# A minibinder against an AB hydrolase-1 domain-containing protein

The surface this binder covers is mostly loops and short stretches of helix, mixing hydrophobic side chains with polar and charged ones. It belongs to an AB hydrolase-1 domain-containing protein from Desulfobulbus sp., and the binder is a helical protein of 92 residues. All structures and outcomes here come from computational predictions of the interface, not from measurements.

Target sequence: MTTETFNTELAIPCQVGALEARILYRENTASCGVIICPPHPLLAGNMDNNVVQALAKTLCKHFPVLLFNYQGVGKSSSSEPDLPLFEFWDRLDASGDFSAIISDSRTVVNWSRKLFPQNHLIGYSFGALMAMHVAKKEQTASLTAITPPLNAYDFSALHHLQTPVTLFLAEQDDLVQSGTFVQHHKIPVITLSGTDHFFRTREKELAGLVQKTLA

Starting binder: MDPNERAFLTRADKMVEDYKKAYKKGLSLKMLKFMLYGLINLMDQRYRDEPEFKVDFDDYNDRVKAAKTSEELFDVFEDFVDDASDEVEKLH

Modelled complex:
Amino acid sequence: MTTETFNTELAIPCQVGALEARILYRENTASCGVIICPPHPLLAGNMDNNVVQALAKTLCKHFPVLLFNYQGVGKSSSSEPDLPLFEFWDRLDASGDFSAIISDSRTVVNWSRKLFPQNHLIGYSFGALMAMHVAKKEQTASLTAITPPLNAYDFSALHHLQTPVTLFLAEQDDLVQSGTFVQHHKIPVITLSGTDHFFRTREKELAGLVQKTLA
Amino acid sequence: MDPNERAFLTRADKMVEDYKKAYKKGLSLKMLKFMLYGLINLMDQRYRDEPEFKVDFDDYNDRVKAAKTSEELFDVFEDFVDDASDEVEKLH
Repeated sequence: MTTETFNTELAIPCQVGALEARILYRENTASCGVIICPPHPLLAGNMDNNVVQALAKTLCKHFPVLLFNYQGVGKSSSSEPDLPLFEFWDRLDASGDFSAIISDSRTVVNWSRKLFPQNHLIGYSFGALMAMHVAKKEQTASLTAITPPLNAYDFSALHHLQTPVTLFLAEQDDLVQSGTFVQHHKIPVITLSGTDHFFRTREKELAGLVQKTLA
Repeated sequence: MDPNERAFLTRADKMVEDYKKAYKKGLSLKMLKFMLYGLINLMDQRYRDEPEFKVDFDDYNDRVKAAKTSEELFDVFEDFVDDASDEVEKLH
């Protein structure tokens, strides 16, 4: 007896056009879904990222899982379609103004209510920043932040969210320094030893731990 | 050559060319490191299960971390691209 996983391509309407998306699910899926915000596009971030895929493969056994690509990535529209992807995203990062990307991410969460009324929000790396900002404005059942780049962006709002937050770190991560942030003591932290920001060869282990926190 | 492999290599080649353009345009060391880490991780994800593909991805990640200038990082980029290209050629 096998349970078949379905994988459906979607286009989610947004202000600049549409965002490429995909939903993974099994028959008899729960009323709560999972939405995964991908890593930074310049860090080769997209729906097919190793960590994103491991999460989706593990979690789709229990939840419908919605994946999407940010502006300019894959088939997603961009407000600057004539700019190379690296220039568009470099400008966003240099400005520190991610308001359009946050708005897109909120659009994905609101659109997902057509499929499931409640959601668990997961952000990997840069995706944790997007997920945090979405959770400030949209009702979500939980927020899982995986290796948020605490040195590069302001994550202080995580301490003030009404949504339950869990933080996953990698012991050898050179893109994250957790010292001051962890000292707040209010967010559960799970650290995987002997691995780095990319969780190479440890992606299935990470996904299993995340699943346990959502059960 | 498998069409999926051809599509992958086309994407990787585009990332290599985009890195060169970004370097020439003077993107910050931070953003250039993002782009090179991204390329290394993409290649690792594709080839980690190929026993004949002999690139030390951990060493390159350490060298990216250690680079303090865009010029030092460009040396790491060139070494990685040369090494990865040689290993891809051996498979095909």

## Helix 1 and the loop that follows

The first variant carries p.Arg11Tyr, and predicted affinity increases. In helix 1, binder Arg11 only grazes target Ala44 and Asn46, and tyrosine likewise just brushes Asn46. A backbone hydrogen bond appears between binder Met35 and target Leu42, but the local contacts do not explain the gain. This becomes the best design so far.

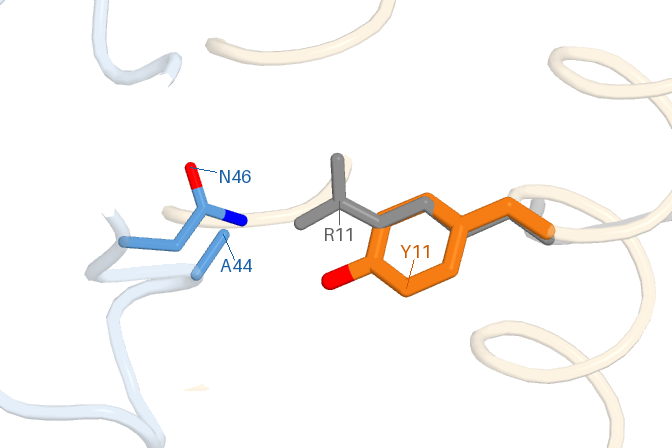
Binder mutation p.Arg11Tyr near target Ala44 and Asn46, with the old side chain in gray, the new one in orange and target residues in blue. In every panel, a dashed line is a polar contact in that particular model; the description keeps to bonds found in a majority of the models.

With p.Leu27Ala, the design comes out far behind in the prediction. Binder Leu27, in the loop after helix 1, rests against target Phe86 and Asp90, whereas alanine makes no lasting contact. The new Met35 backbone bond also disappears. Leucine's hydrophobic bulk probably helps seat this end of the binder, and it stays.

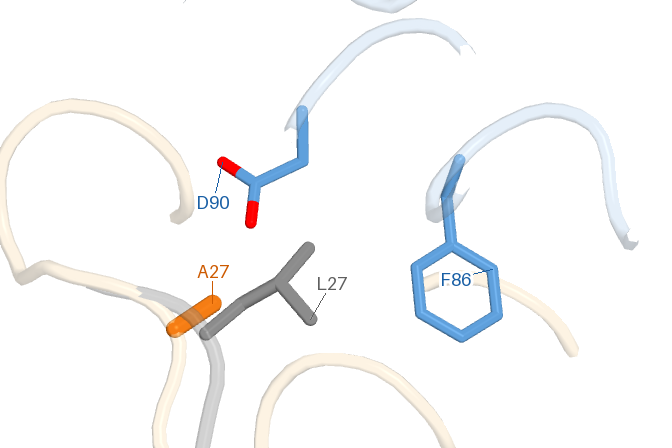
Binder p.Leu27Ala with target Phe86 and Asp90.

## Helices 2 and 3 and the flanking charges

The helix 3 mutation p.Lys65Gln lowers predicted affinity. Binder Lys65 forms a salt bridge with target Asp174. Glutamine still touches the aspartate but has no charge to pair with it, a likely reason for the loss. Lysine is kept.

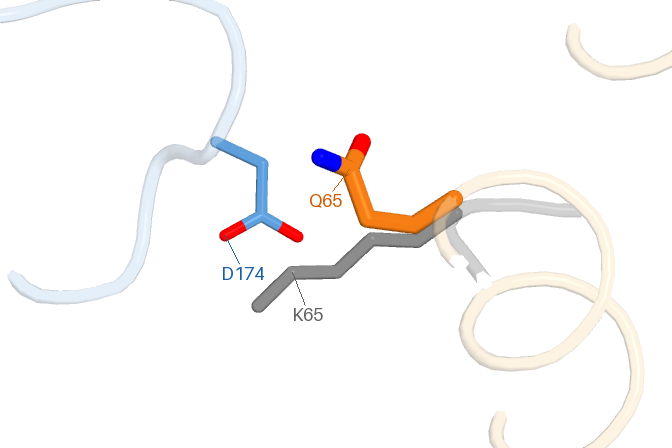
Binder p.Lys65Gln with target Asp174.

For p.Met31Gln/p.Tyr37Gln, both in helix 2, predicted affinity decreases sharply. Binder Met31 lies against target Leu42 and Asp93, but Gln31 holds no steady contact. Binder Gln37 still meets target Phe198, as the tyrosine does. The binder shifts, losing its salt bridges to target Glu87 and Asp93 while gaining one to Asp90. Polar amides may suit these hydrophobic partners poorly, though neither mutation is tested alone. Both are dropped.

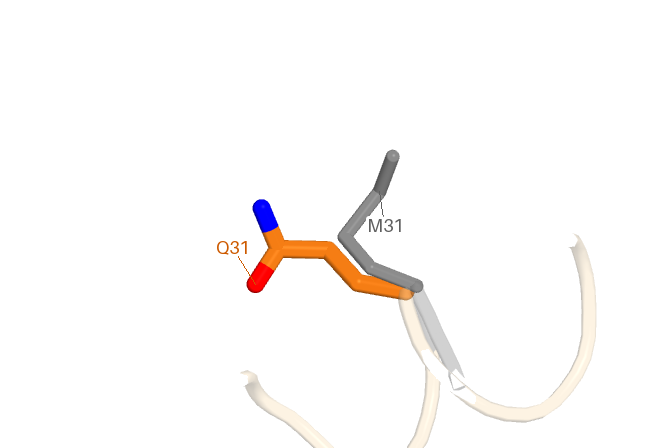
Binder p.Met31Gln, with the old binder laid onto the new pose and no target residue near enough to draw.

Next, p.Asn41Ser falls far behind in the prediction. Binder Asn41, in helix 2, hydrogen-bonds to target Asn50 and touches Phe198. Serine may be too short to do the same, but the variant cannot be placed reliably on the target, so its contacts are unknown. Asparagine remains.

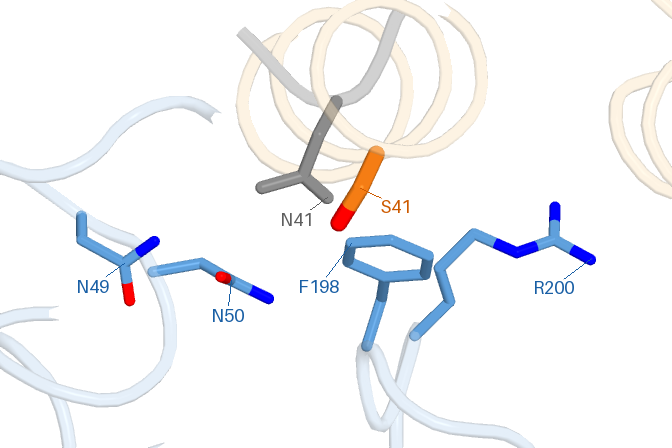
Binder p.Asn41Ser with target Asn49, Asn50, Phe198 and Arg200.

Predicted affinity also decreases with p.Lys25Gln/p.Asp44Glu. In helix 1, binder Gln25 keeps the lysine's contact with target Phe86 but loses its salt bridge to Glu87. In helix 2, binder Glu44 pairs with target Arg200 just as aspartate does. The missing bridge is the more visible explanation, although the longer acid could contribute. Neither mutation is retained.

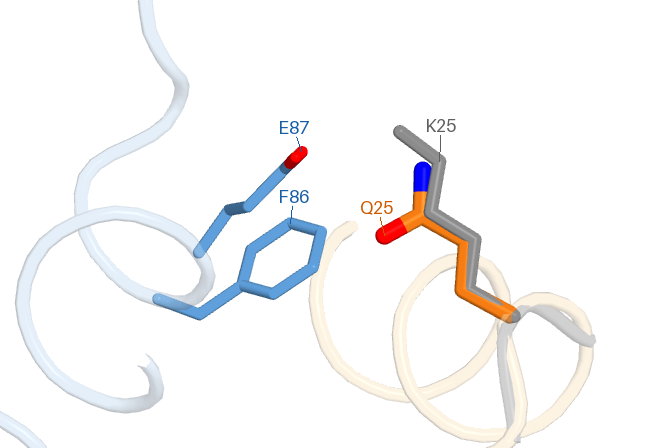
Binder p.Lys25Gln with target Phe86 and Glu87.

## Helix 2 and the surface around target Asn50

The variant p.Leu27Ala/p.Gln45Met shows a large decrease in predicted affinity. Binder Gln45, in helix 2, hydrogen-bonds to the backbone of target Asp48 and Asn50, a role methionine is ill suited to fill. However, the modelled placement is uncertain, and Ala27 is already costly alone, so this says little about methionine. The pair is discarded.

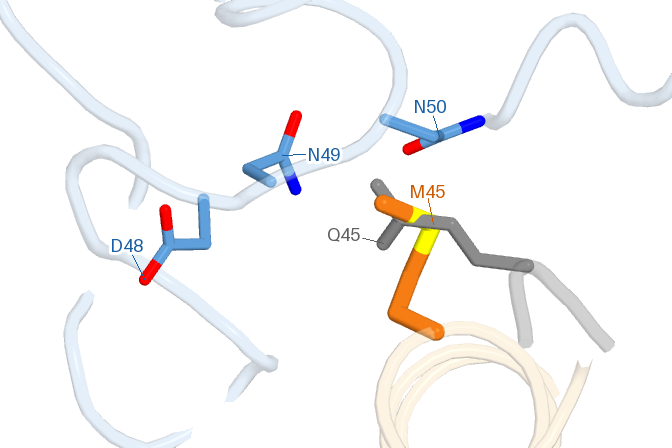
Binder p.Gln45Met with target Asp48, Asn49 and Asn50.

With p.Leu42Asn/p.Gln45Tyr, the design comes out far ahead in the prediction. Binder Leu42 has no stable partner, whereas Asn42 hydrogen-bonds to target Asn49 and the backbone of Asn50. Binder Tyr45 gives up glutamine's backbone bonds and spreads across target Asn50, Gln53, Ala54 and Glu203. An amide plausibly suits the polar loop, and a broad ring the helical surface beside it, but their shares cannot be separated.

The binder also shifts: its Tyr11 gains a hydrogen bond to target Glu20, while its Leu27 leaves target Phe86 and Asp90, and its Lys25 loses the bridge to Glu87. This is now the best design so far.

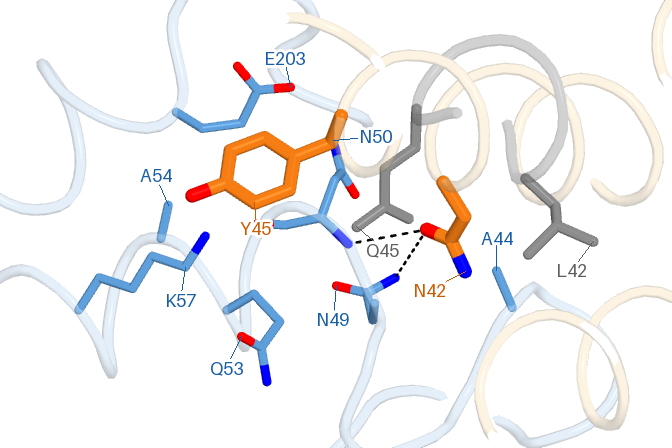
Binder p.Leu42Asn/p.Gln45Tyr with target Asn49, Asn50, Gln53, Ala54, Glu203 and nearby residues.

## The faces of helices 1 and 2

On this background, p.Tyr11Phe cuts predicted affinity steeply. Binder Tyr11 now hydrogen-bonds to target Glu20 and Asn69 and lies along Asn46, Asp48 and Gly74. Phenylalanine touches Asn46 and Val73 but cannot make those bonds. Only the hydroxyl differs, which suggests that it anchors the ring. Tyrosine stays.

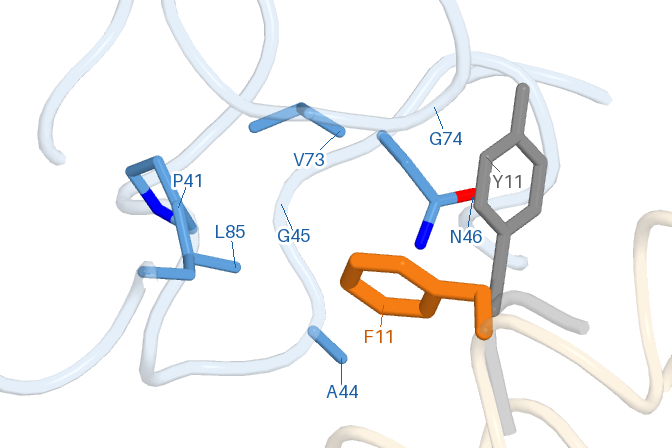
Binder p.Tyr11Phe with target Asn46, Val73, Gly74 and their neighbors.

The mutation p.Lys30Tyr comes out behind in the prediction. Early in helix 2, binder Lys30 only skims target Asp174, while tyrosine settles against Leu175. Elsewhere, binder Lys21 loses a contact with target Glu87. A positive charge may fit this acidic neighborhood better than a ring, and lysine is retained.

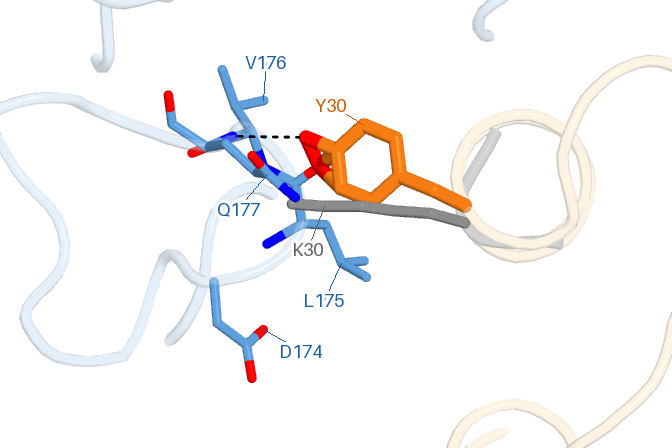
Binder p.Lys30Tyr with target Asp174, Leu175, Val176 and Gln177.

Combining p.Ala7Asn/p.Asn41Tyr brings a large drop in predicted affinity. Binder position 7, in helix 1, hardly reaches the target with either residue. Binder Asn41 now touches target Arg200, and tyrosine adds Phe198, yet binder Lys21, Lys25 and Met35 lose contacts. Together with the serine result, this hints that position 41 needs a medium-sized side chain, though Asn7 may share the blame. Both mutations are set aside.

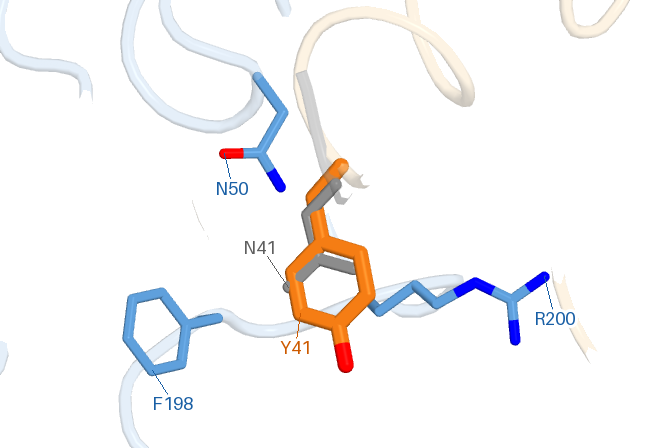
Binder p.Asn41Tyr with target Asn50, Phe198 and Arg200.

The helix 2 pair p.Leu39Phe/p.Asn42Asp lands far behind in the prediction. Binder position 39 only brushes target Ala44 either way, and binder Asp42 preserves the bonds to target Asn49 and Asn50. Farther off, binder Tyr11 loses its bonds to target Glu20 and Asn69. Added charge near target Asp48, or added bulk, might disturb the fit, but the local contacts do not settle this. Neither change is kept.

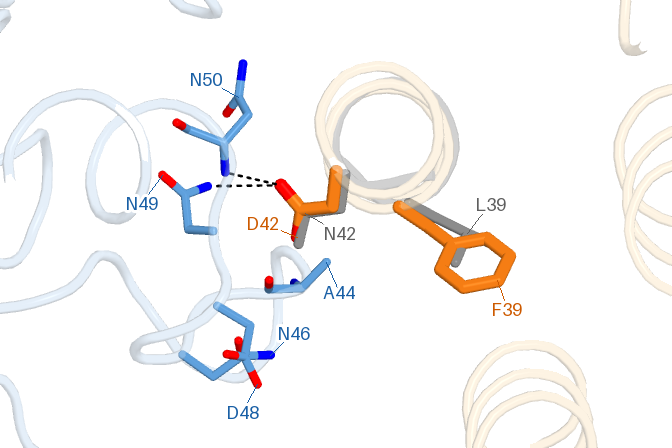
Binder p.Leu39Phe/p.Asn42Asp with target Ala44, Asn46, Asp48, Asn49 and Asn50.

Predicted affinity decreases greatly with p.Tyr11Trp/p.Asn42Pro. Binder Trp11 retains only the contact with target Asn46. Binder Pro42 touches target Ala44 but loses asparagine's hydrogen bonds, and proline may also distort helix 2. Either substitution could account for the result, and both are abandoned.

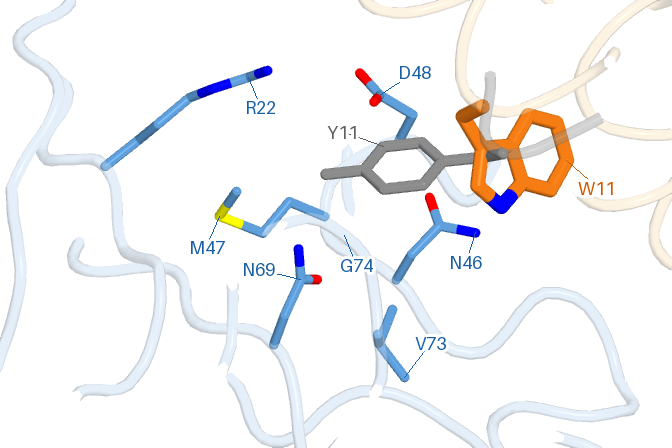
Binder p.Tyr11Trp with target Arg22, Asn46, Asp48, Asn69 and surrounding residues.

## The surface around target Phe86

In helix 1, p.Lys14Gln/p.Lys21Leu increases predicted affinity. Binder Lys14 has no steady partner, while Gln14 hydrogen-bonds to the backbone of target Gly72 and Gly74 and touches Leu85. Binder Leu21 trades the lysine's salt bridge to target Glu87 for contact with Pro84, still resting on Phe86. Binder Asp18 also gains a bond to the Phe86 backbone. An amide facing exposed backbone and a leucine facing nonpolar rings both make chemical sense, so the credit goes to the pair. It joins the best design so far.

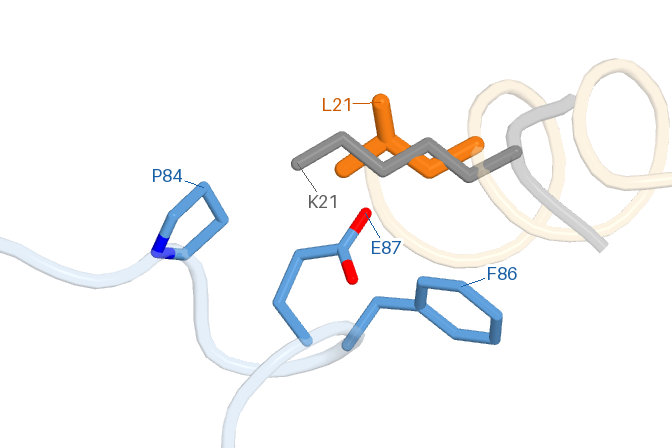
Binder p.Lys21Leu with target Pro84, Phe86 and Glu87.

With p.Leu21Ile/p.Tyr45Phe, predicted affinity is essentially unchanged. Binder Ile21 keeps target Phe86 but loses Pro84, and binder Phe45 covers the same target residues as tyrosine. The ring therefore seems to matter more than the hydroxyl at position 45, unless the two mutations offset each other. Leu21 and Tyr45 remain.

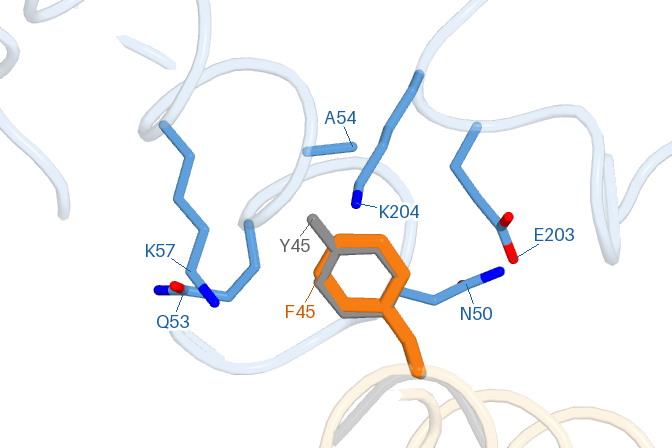
Binder p.Tyr45Phe with target Asn50, Gln53, Ala54, Lys57, Glu203 and Lys204.

## The whole interface

The best design overall carries p.Arg11Tyr/p.Lys14Gln/p.Lys21Leu/p.Leu42Asn/p.Gln45Tyr. It comes out far ahead of the start in the prediction, with a confidently modelled interface.

Final binder: MDPNERAFLTYADQMVEDYKLAYKKGLSLKMLKFMLYGLINNMDYRYRDEPEFKVDFDDYNDRVKAAKTSEELFDVFEDFVDDASDEVEKLH

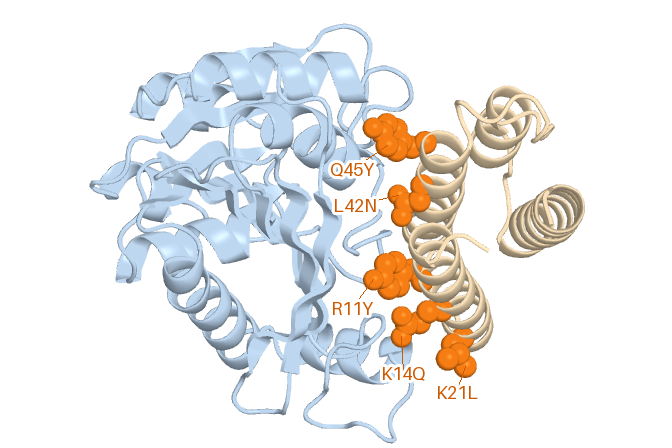
The final complex, with the target in pale blue, the binder in pale orange and side chains that differ from the start as orange spheres.

The predictions favor well-placed hydrogen bonds in the middle of this surface: binder Tyr11 to target Glu20, Arg22 and Asn69, binder Gln14 to the Gly72 and Gly74 backbone, and binder Asn42 to Asn49 and neighboring backbone. They also favor an aromatic ring at binder position 45, over target Gln53 and Ala54, and branched hydrophobic residues at positions 21 and 27, against target Phe86. Binder Phe34 and Tyr37 cover target Phe198.

Around the edges, the model pairs opposite charges: binder Lys25 with target Asp90, binder Asp44 and Asp58 with target Arg200, and binder Arg48 with target Glu203.

The predictions argue against removing the binder's Tyr11 hydroxyl, shortening Leu27 or Asn41, or replacing Lys30 with tyrosine or Lys65 with glutamine. Less certainly, since these mutations come only in pairs, they disfavor glutamine at 25, 31 or 37, a large ring at 41, and aspartate or proline at 42.